Q: The target is a DUF4352 domain-containing protein from Enterococcus, with this sequence: MKKTIGLFVAGIACFWGLSACGTTHSTTTTSTSTASHTQKKAESLIVNGVEMTLTDFGEKTLLDTNQKKQTIYSVHVKGKNVSADMKGLGAIDFLLKTDKGEQTINMDFASFGDEMDKGETIEGDLYFQLKKGETPKAIEYKPTDKVMYSWKIDDQK

The starting design is a 65-residue minibinder: SRRRRFVFLLSRNPEAAELAEEFEEKYDKYLEQYESGKMSERAYDYNIDKLYEQAYRKYLEILAQ

Here is the predicted structure of the unmutated complex.
């Protein structure tokens, strides 16, 4: 039986946005995107000691447990602990920002999560329900009480 | 049990009643995923600990109003 005690030390995001400088690089290569078979380059960045790559942004129609069609916005997440400390990552750490507010994951779909030793990776999918007329705007990484980074969905087209 | 004591703590505060209900719903969804084989024990432990952390943080915000 694992005992996990949440120790709330004031972890201020002093490194907030520091590693985000690399993300702006990816949008500068769109001038060559006219090639029909060119796949978008997956971009990674380091935030909170985790090197993250988000891919496969898109809407899907999936069936819920009542066999009813739901419009789901999905994203694939890969994370690697590049710090010296144990780091956690899971679907619960992310929000979908829309034109109507922020949404937590749709928990009718499988959720990933784990703690990673230095150098370990984890992958999993985010699933968010889109309500009628709701437009997805960004994926936010919020592992504690503040958004540490945000991926604008329009930049991932 | 930890779960029962935590829900009791929240339920004593009328302003935290919706938080307690939300916590219980999410807990049961993680438990169902784990028991059905859709979630590993490590993922379950991680998600449950995060759920407590998030709920406790919201509870403290309610107390600070």
């Amino acid at each position: 039986m694992k005992k996990t005690i949440g120790l709330f030390v004031a972890g201020i995001a002093c490194f907030w946005g520091l590693s985000a400088c690399g993300t702006t690089h990816s949008t500068t290569t769109t001038s060559t995107s006219t090639a029909s078979h060119t796949q978008k380059k997956a971009e990674s960045l380091i935030v909170n000691g985790v090197e993250m790559t988000l891919t496969d942004f898109g809407e899907k129609t999936l069936l819920d447990t009542n066999q009813k069609k739901q419009t789901i916005y999905s994203v694939h997440v890969k994370g690697k602990n590049v710090s010296a400390d144990m780091k956690g990552l899971g679907a619960i750490d992310f929000l979908l920002k829309t034109d109507k507010g922020e949404q937590t994951i749709n928990m009718d779909f499988a959720s990933f999560g784990d703690e990673m030793d230095k150098g370990e990776t984890i992958e999993g999918d985010l699933y968010f329900q889109l309500k009628k007329g709701e437009t997805p705007k960004a994926i936010e990484y919020k592992p504690t009480d503040k958004v540490m980074y945000s991926w604008k969905i329009d930049d991932q087209k | 049990s930890r779960r029962r004591r935590f829900v009791f703590l929240l339920s004593r505060n009328p302003e935290a009643a919706e938080l307690a209900e939300e916590f219980e719903e999410k807990y049961d969804k993680y438990l169902e995923q784990y028991e059905s084989g859709k979630m590993s024990e490590r993922a379950y432990d991680y998600n449950i600990d995060k759920l407590y952390e998030q709920a406790y943080r919201k509870y403290l915000e309610i107390l600070a109003q």

Where do they meet?

A: The site spans the target's Gly88 to Asp93, Thr104 to Glu115 and Lys142 to Asp145, combining nonpolar patches, exposed backbone and acidic side chains. The binder's second helix lies against target Met107, while its third runs from Asp114 past Ile92 to Asp145. All structures and outcomes here are computed predictions, with nothing measured in an assay. Each variant is compared with the template, the best design so far.

Q: What does Ala43Phe + Arg57Lys do in the binder's third helix?

A: It scores far below the template, with no reliable pose. Ala43 grazes target Gly113, where a phenyl ring may not fit, and Arg57 rests on target Thr144 and Asp145. Either edit could be responsible.

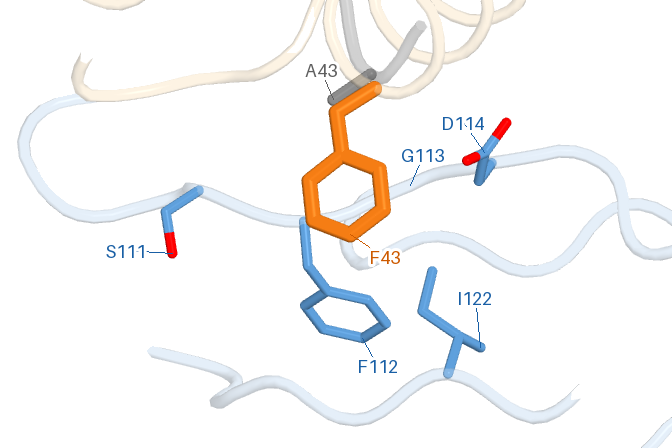
Ala43Phe near target Phe112, Gly113 and Asp114, with the old side chain gray, the new one orange and target residues blue. Throughout, dashed lines are the polar contacts of just the one model drawn; the text goes by what most predictions agree on, which may be fewer bonds.

Q: And Arg2Asn + Leu51Lys?

A: The pair is predicted to be very harmful, and the binder's placement becomes uncertain. Arg2, in the first helix, has no lasting target contact, and Leu51, in the third, only brushes target Ile92. A charge beside that nonpolar residue may be costly, but such sparse contacts explain little.

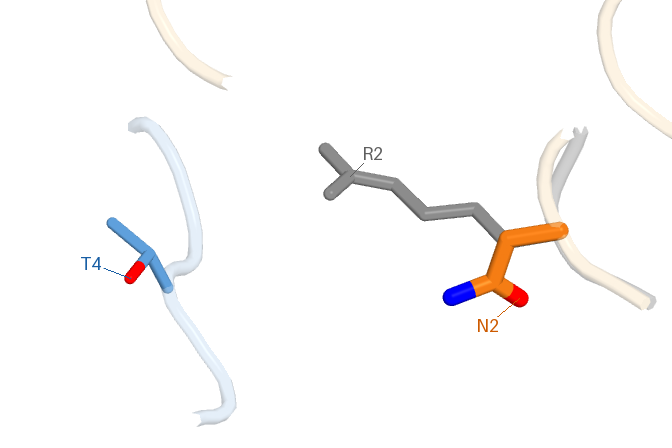
Arg2Asn near target Thr4, overlaid on the template's pose.

Q: How does Gln33Leu + Arg42His fare?

A: Predicted binding is weaker. Gln33, in the second helix, hydrogen-bonds to the target backbone at Met107, Phe109 and Ser111, which leucine's side chain cannot do. His42 packs and hydrogen-bonds with target Asp114, but lacks arginine's salt bridge there and its bond to the Glu115 backbone. Binder Met39 also leaves target Ser111.

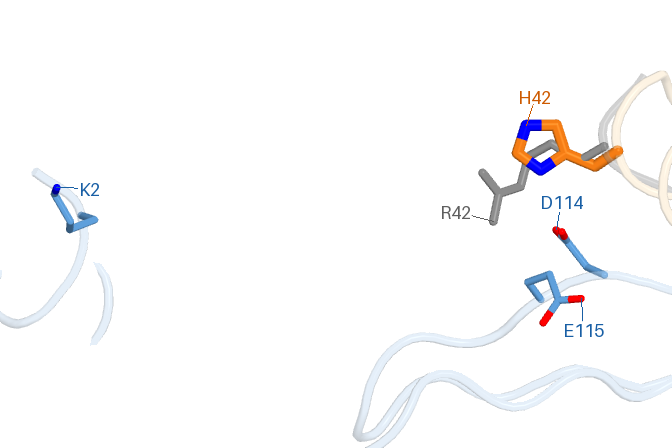
Arg42His beside target Asp114 and Glu115.

Q: What about Gln33Glu + Arg42Met + Glu53Arg?

A: The modelled interface deteriorates sharply, leaving no dependable pose. Glutamate lacks the amide hydrogens that Gln33 can offer the target backbone, and methionine cannot form a salt bridge with target Asp114. Both losses plausibly matter, though neither is separated from the edit at Glu53, which has no stable target contact.

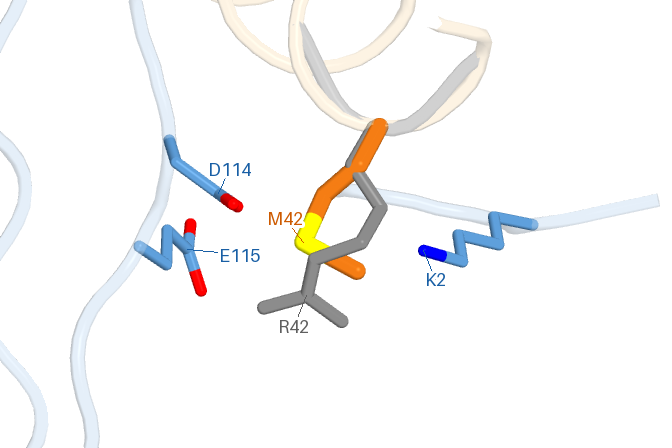
Arg42Met near target Asp114 and Glu115, overlaid on the template's pose.

Q: What happens with Lys38Asp, in the loop between the second and third helices?

A: This variant scores far below the template. Lys38 only skims target Ala110, and Asp38 makes no persistent contact, so the contacts hardly account for the drop. One possibility is that a negative charge is unwelcome near this acidic site.

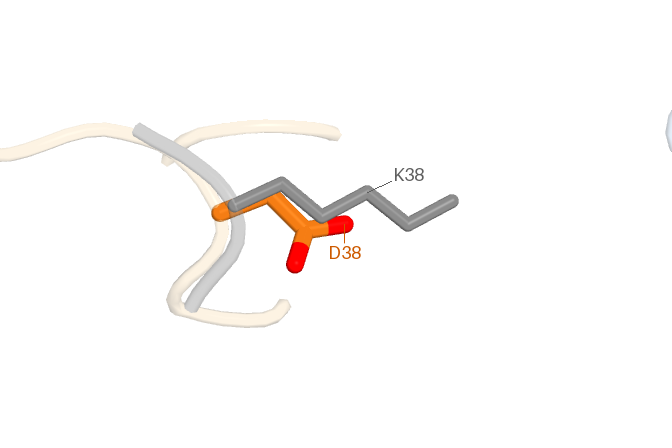
Lys38Asp, with no target residue close enough to be drawn.

Q: And Gln33Asn + Arg42Trp + Tyr46Arg?

A: Predicted binding is much weaker, and no trustworthy pose emerges. Binder Tyr46 lies across target Gly88 to Gly90 and Gly113 to Glu115, hydrogen-bonding to Asp93 and the Leu89 backbone. Glycines leave room for a flat ring, which arginine probably replaces poorly. Asn33 also has less reach than glutamine, and Trp42 has no charge for target Asp114.

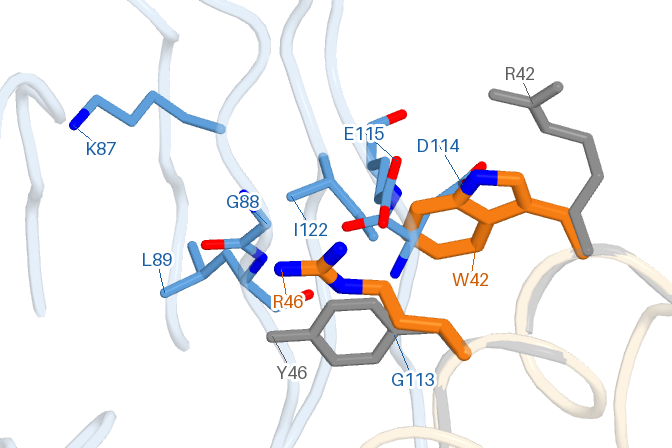
Tyr46Arg and Arg42Trp near target Gly88, Leu89, Gly113 and Asp114, overlaid on the template's pose.

Q: What does Arg2Lys + Tyr46Arg + Tyr56Phe give?

A: It is predicted to be very harmful, again without a settled pose. The edits at binder positions 2 and 56 are conservative and involve no regular target contact. That makes losing the Tyr46 ring the likeliest cause, although this variant does not isolate it.

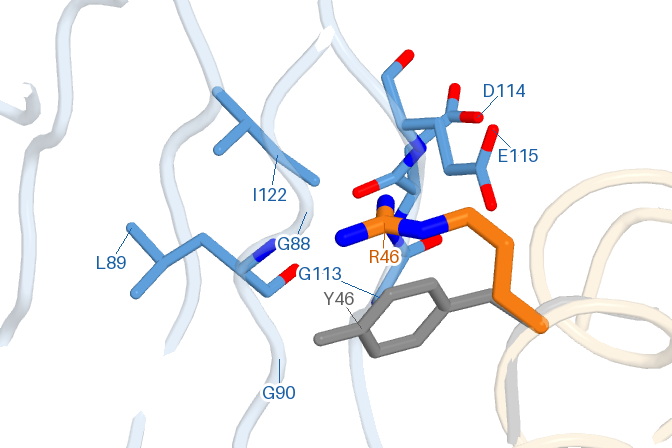
Tyr46Arg among target Gly88, Leu89, Gly90 and Gly113, overlaid on the template's pose.

Q: What about Ala43Ser + Asp45Gln?

A: The modelled interface improves, and this becomes the template. Where alanine only grazes target Gly113, Ser43 hydrogen-bonds to its backbone, suggesting that a small hydroxyl suits the spot. Gln45, also in the third helix, gives up aspartate's faint contact with target Lys2. It removes a negative charge too, so the credit may be shared.

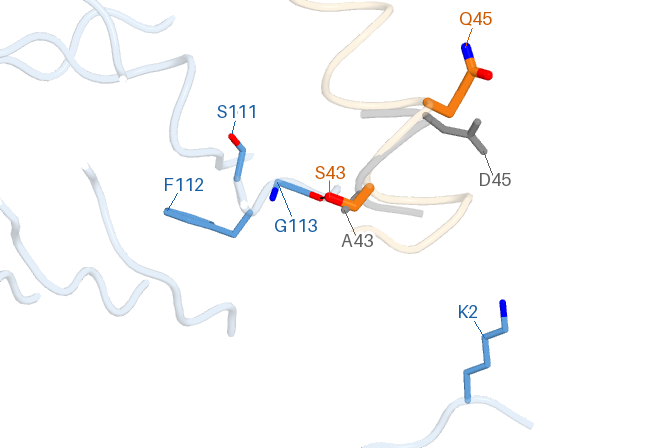
Ala43Ser and Asp45Gln with target Lys2, Ser111, Phe112 and Gly113.

Q: How does Asn47Gln fare?

A: Predicted binding is much weaker. Asn47, in the third helix, lightly touches target Ile92 and Ser111 to Gly113. Gln47 hydrogen-bonds to Ser111 and packs against Gly113, but binder Gln33 loses its hold on Ala110 and the Ser111 backbone, and Met39 loses Ser111. The longer side chain seems to gain contacts at its neighbors' expense.

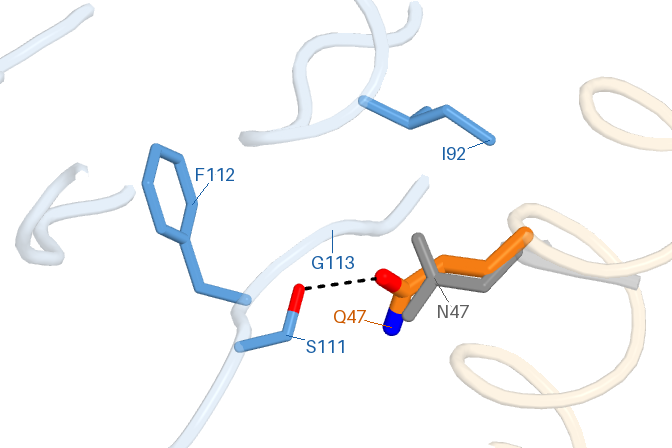
Asn47Gln beside target Ile92, Ser111, Phe112 and Gly113.

Q: And Lys50Glu, one turn further along?

A: It scores far below the template and has no convincing pose. Lys50 leans on target Ile92, forms a salt bridge with Asp93 and hydrogen-bonds to the Pro143 backbone. Glutamate probably repels Asp93, and it cannot donate that hydrogen bond.

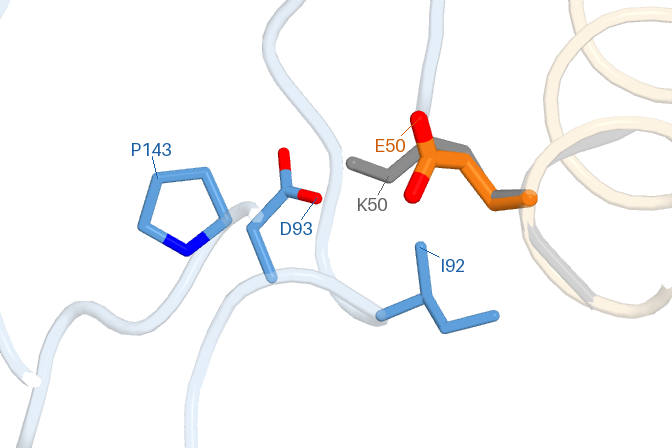
Lys50Glu near target Ile92, Asp93 and Pro143, overlaid on the template's pose.

Q: What does Tyr30Phe do in the second helix?

A: It is predicted to be helpful and is carried forward. Phe30 keeps tyrosine's packing on target Ile92 and Met107 and adds Ser111. Binder Gln33 and Asn47 gain hydrogen bonds to Ser111, and Tyr46 gains packing on target Gly90. Shedding the hydroxyl may let the ring settle better into this largely nonpolar patch.

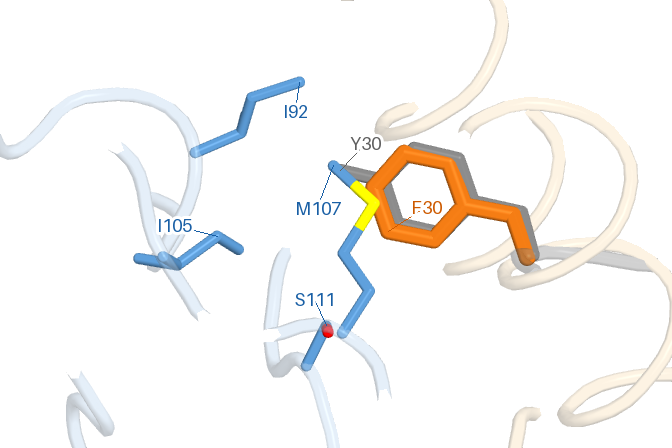
Tyr30Phe with target Ile92, Ile105, Met107 and Ser111.

Q: What about Gln33Leu by itself?

A: The modelled interface deteriorates badly. Glutamine's hydrogen bonds to target Met107, Phe109 and Ser111 give way to a glancing touch on Met107. The binder shifts: its Lys26 reaches target Thr104 and Ile105, but its Glu25 approaches the like-charged Asp108. Binder Phe30 and Met39 leave Ser111, and Arg42 stops packing on Asp114. The amide appears to hold the helix in register.

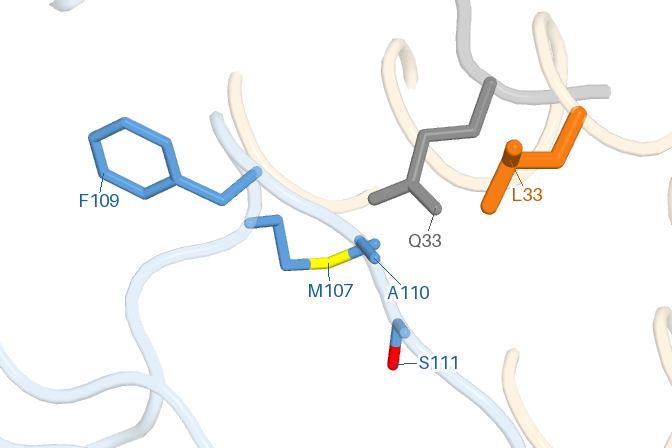
Gln33Leu beside target Met107, Phe109, Ala110 and Ser111.

Q: And Glu25Phe + Asn47Thr + Lys50Gln?

A: This scores above the template and replaces it. In the second helix, Phe25 packs on target Met107, where glutamate has no firm contact. Thr47 trades a bond to the Ser111 backbone for packing on Ile92. Gln50 still touches Ile92 and hydrogen-bonds to Asp93 and the Pro143 backbone, so a positive charge seems dispensable there. Elsewhere, binder Phe30 swaps Ser111 for Ile105, Lys38 bonds to the Asp108 backbone, and Tyr46 packs on Asp93. Added nonpolar contact may explain the gain, but no edit can be singled out.

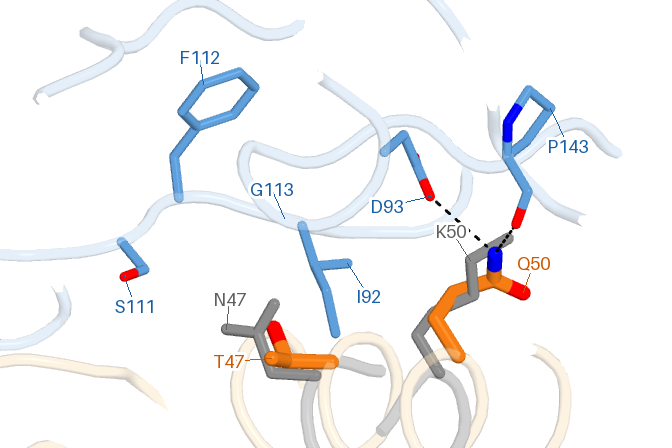
Lys50Gln and Asn47Thr with target Ile92, Asp93, Ser111 and Pro143.

Q: What happens with Met39Gln + Leu51Tyr?

A: Predicted binding is far weaker. Gln39, in the loop, still rests on target Ser111, and Tyr51 still rests on Ile92. Although binder Arg57 gains Thr144, Phe25 loses Met107, Phe30 loses Ile105 and Gln33 loses Ala110. The added polarity or bulk may be unseating the second helix.

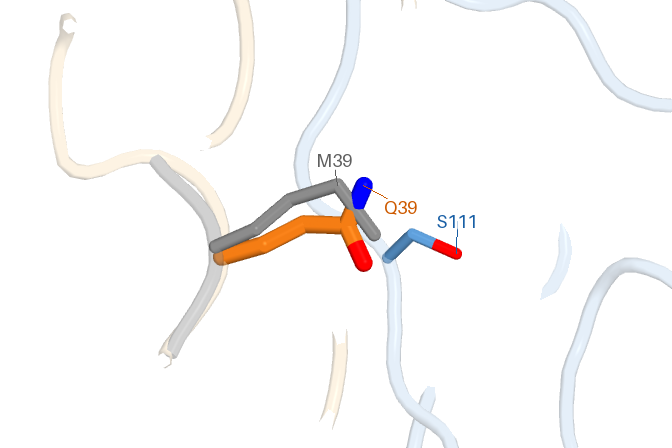
Met39Gln beside target Ser111, with the template overlaid on the variant's pose.

Q: How does Lys26Met + Gln54Trp fare?

A: The pair is predicted to be very harmful. Met26 packs on target Met107 as lysine does. Gln54, in the third helix, hydrogen-bonds to the target backbone at Ile92 and Pro143, whereas Trp54 finds no stable partner. The pose moves, with binder Arg57 engaging Thr144 and Lys38 releasing Asp108. Losing the amide is the likelier cause, though unproven.

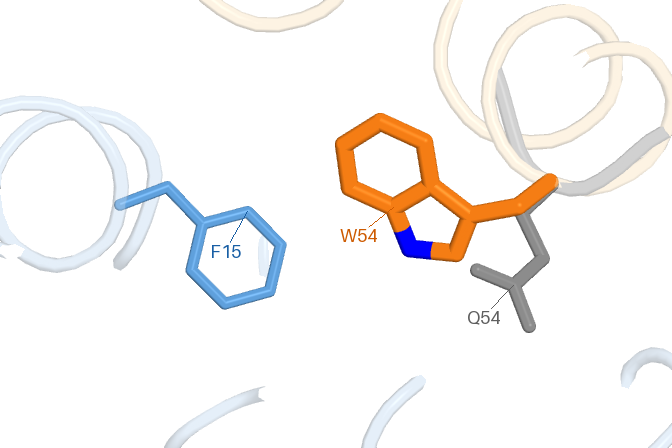
Gln54Trp near target Phe15, with the template overlaid on the variant's pose.

Q: And Phe30Ser + Ser43Asp + Arg57Pro?

A: It scores far below the template, with no credible pose. Serine cannot match the binder's Phe30 in covering target Ile92, Ile105 and Met107. Asp43 replaces the hydroxyl bonded to Gly113 with a charge near Asp114. Proline removes Arg57's salt bridge to Asp145 and may distort the helix. Any of these could contribute.

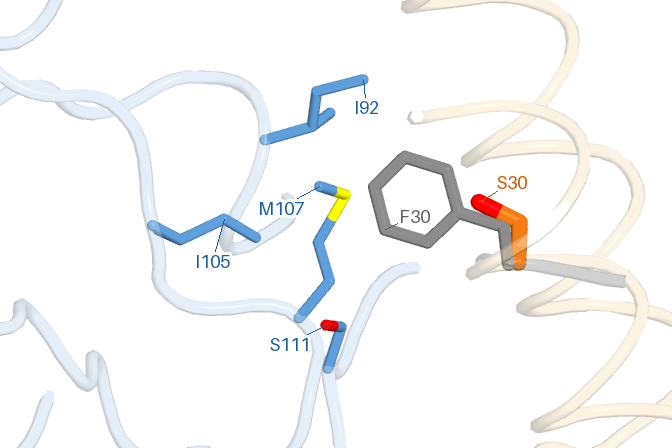
Phe30Ser near target Ile92, Ile105, Met107 and Ser111, overlaid on the template's pose.

Q: Which design comes out best?

A: The one carrying Glu25Phe + Tyr30Phe + Ala43Ser + Asp45Gln + Asn47Thr + Lys50Gln. It scores far above the start, and its interface is predicted with confidence. Its sequence is: SRRRRFVFLLSRNPEAAELAEEFEFKYDKFLEQYESGKMSERSYQYTIDQLYEQAYRKYLEILAQ

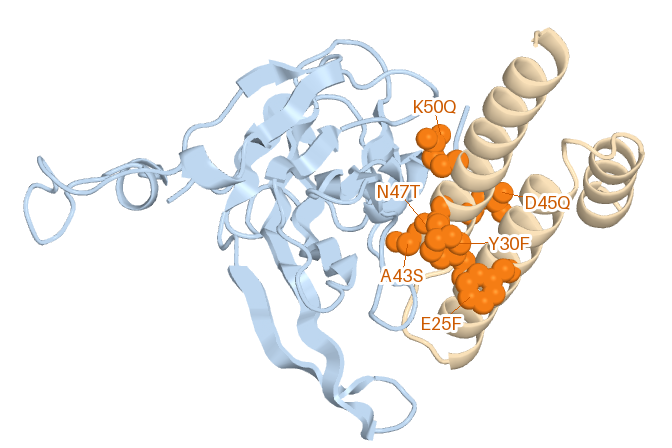
The final complex, with the target pale blue, the binder pale orange and side chains differing from the start as orange spheres.

Q: What does this target want from a binder?

A: The predictions favor nonpolar cover for target Ile92, Ile105 and Met107, supplied by binder Phe30 with Phe25, Thr47 and Leu51, and a tyrosine at 46 across the glycine-rich strands. They favor hydrogen bonds to the target backbone from Gln33, Gln54 and a small serine at 43, and a donor such as glutamine at 50 for Asp93 and Pro143. Binder Lys29, Arg42 and Arg57 complement target Asp108, Asp114 and Asp145.

They disfavor acids at binder positions 38 and 50, leucine at 33 and the longer glutamine at 47. Bulky rings at 43 or 54 and arginine at 46 also look worth avoiding, though that evidence comes only from combined edits.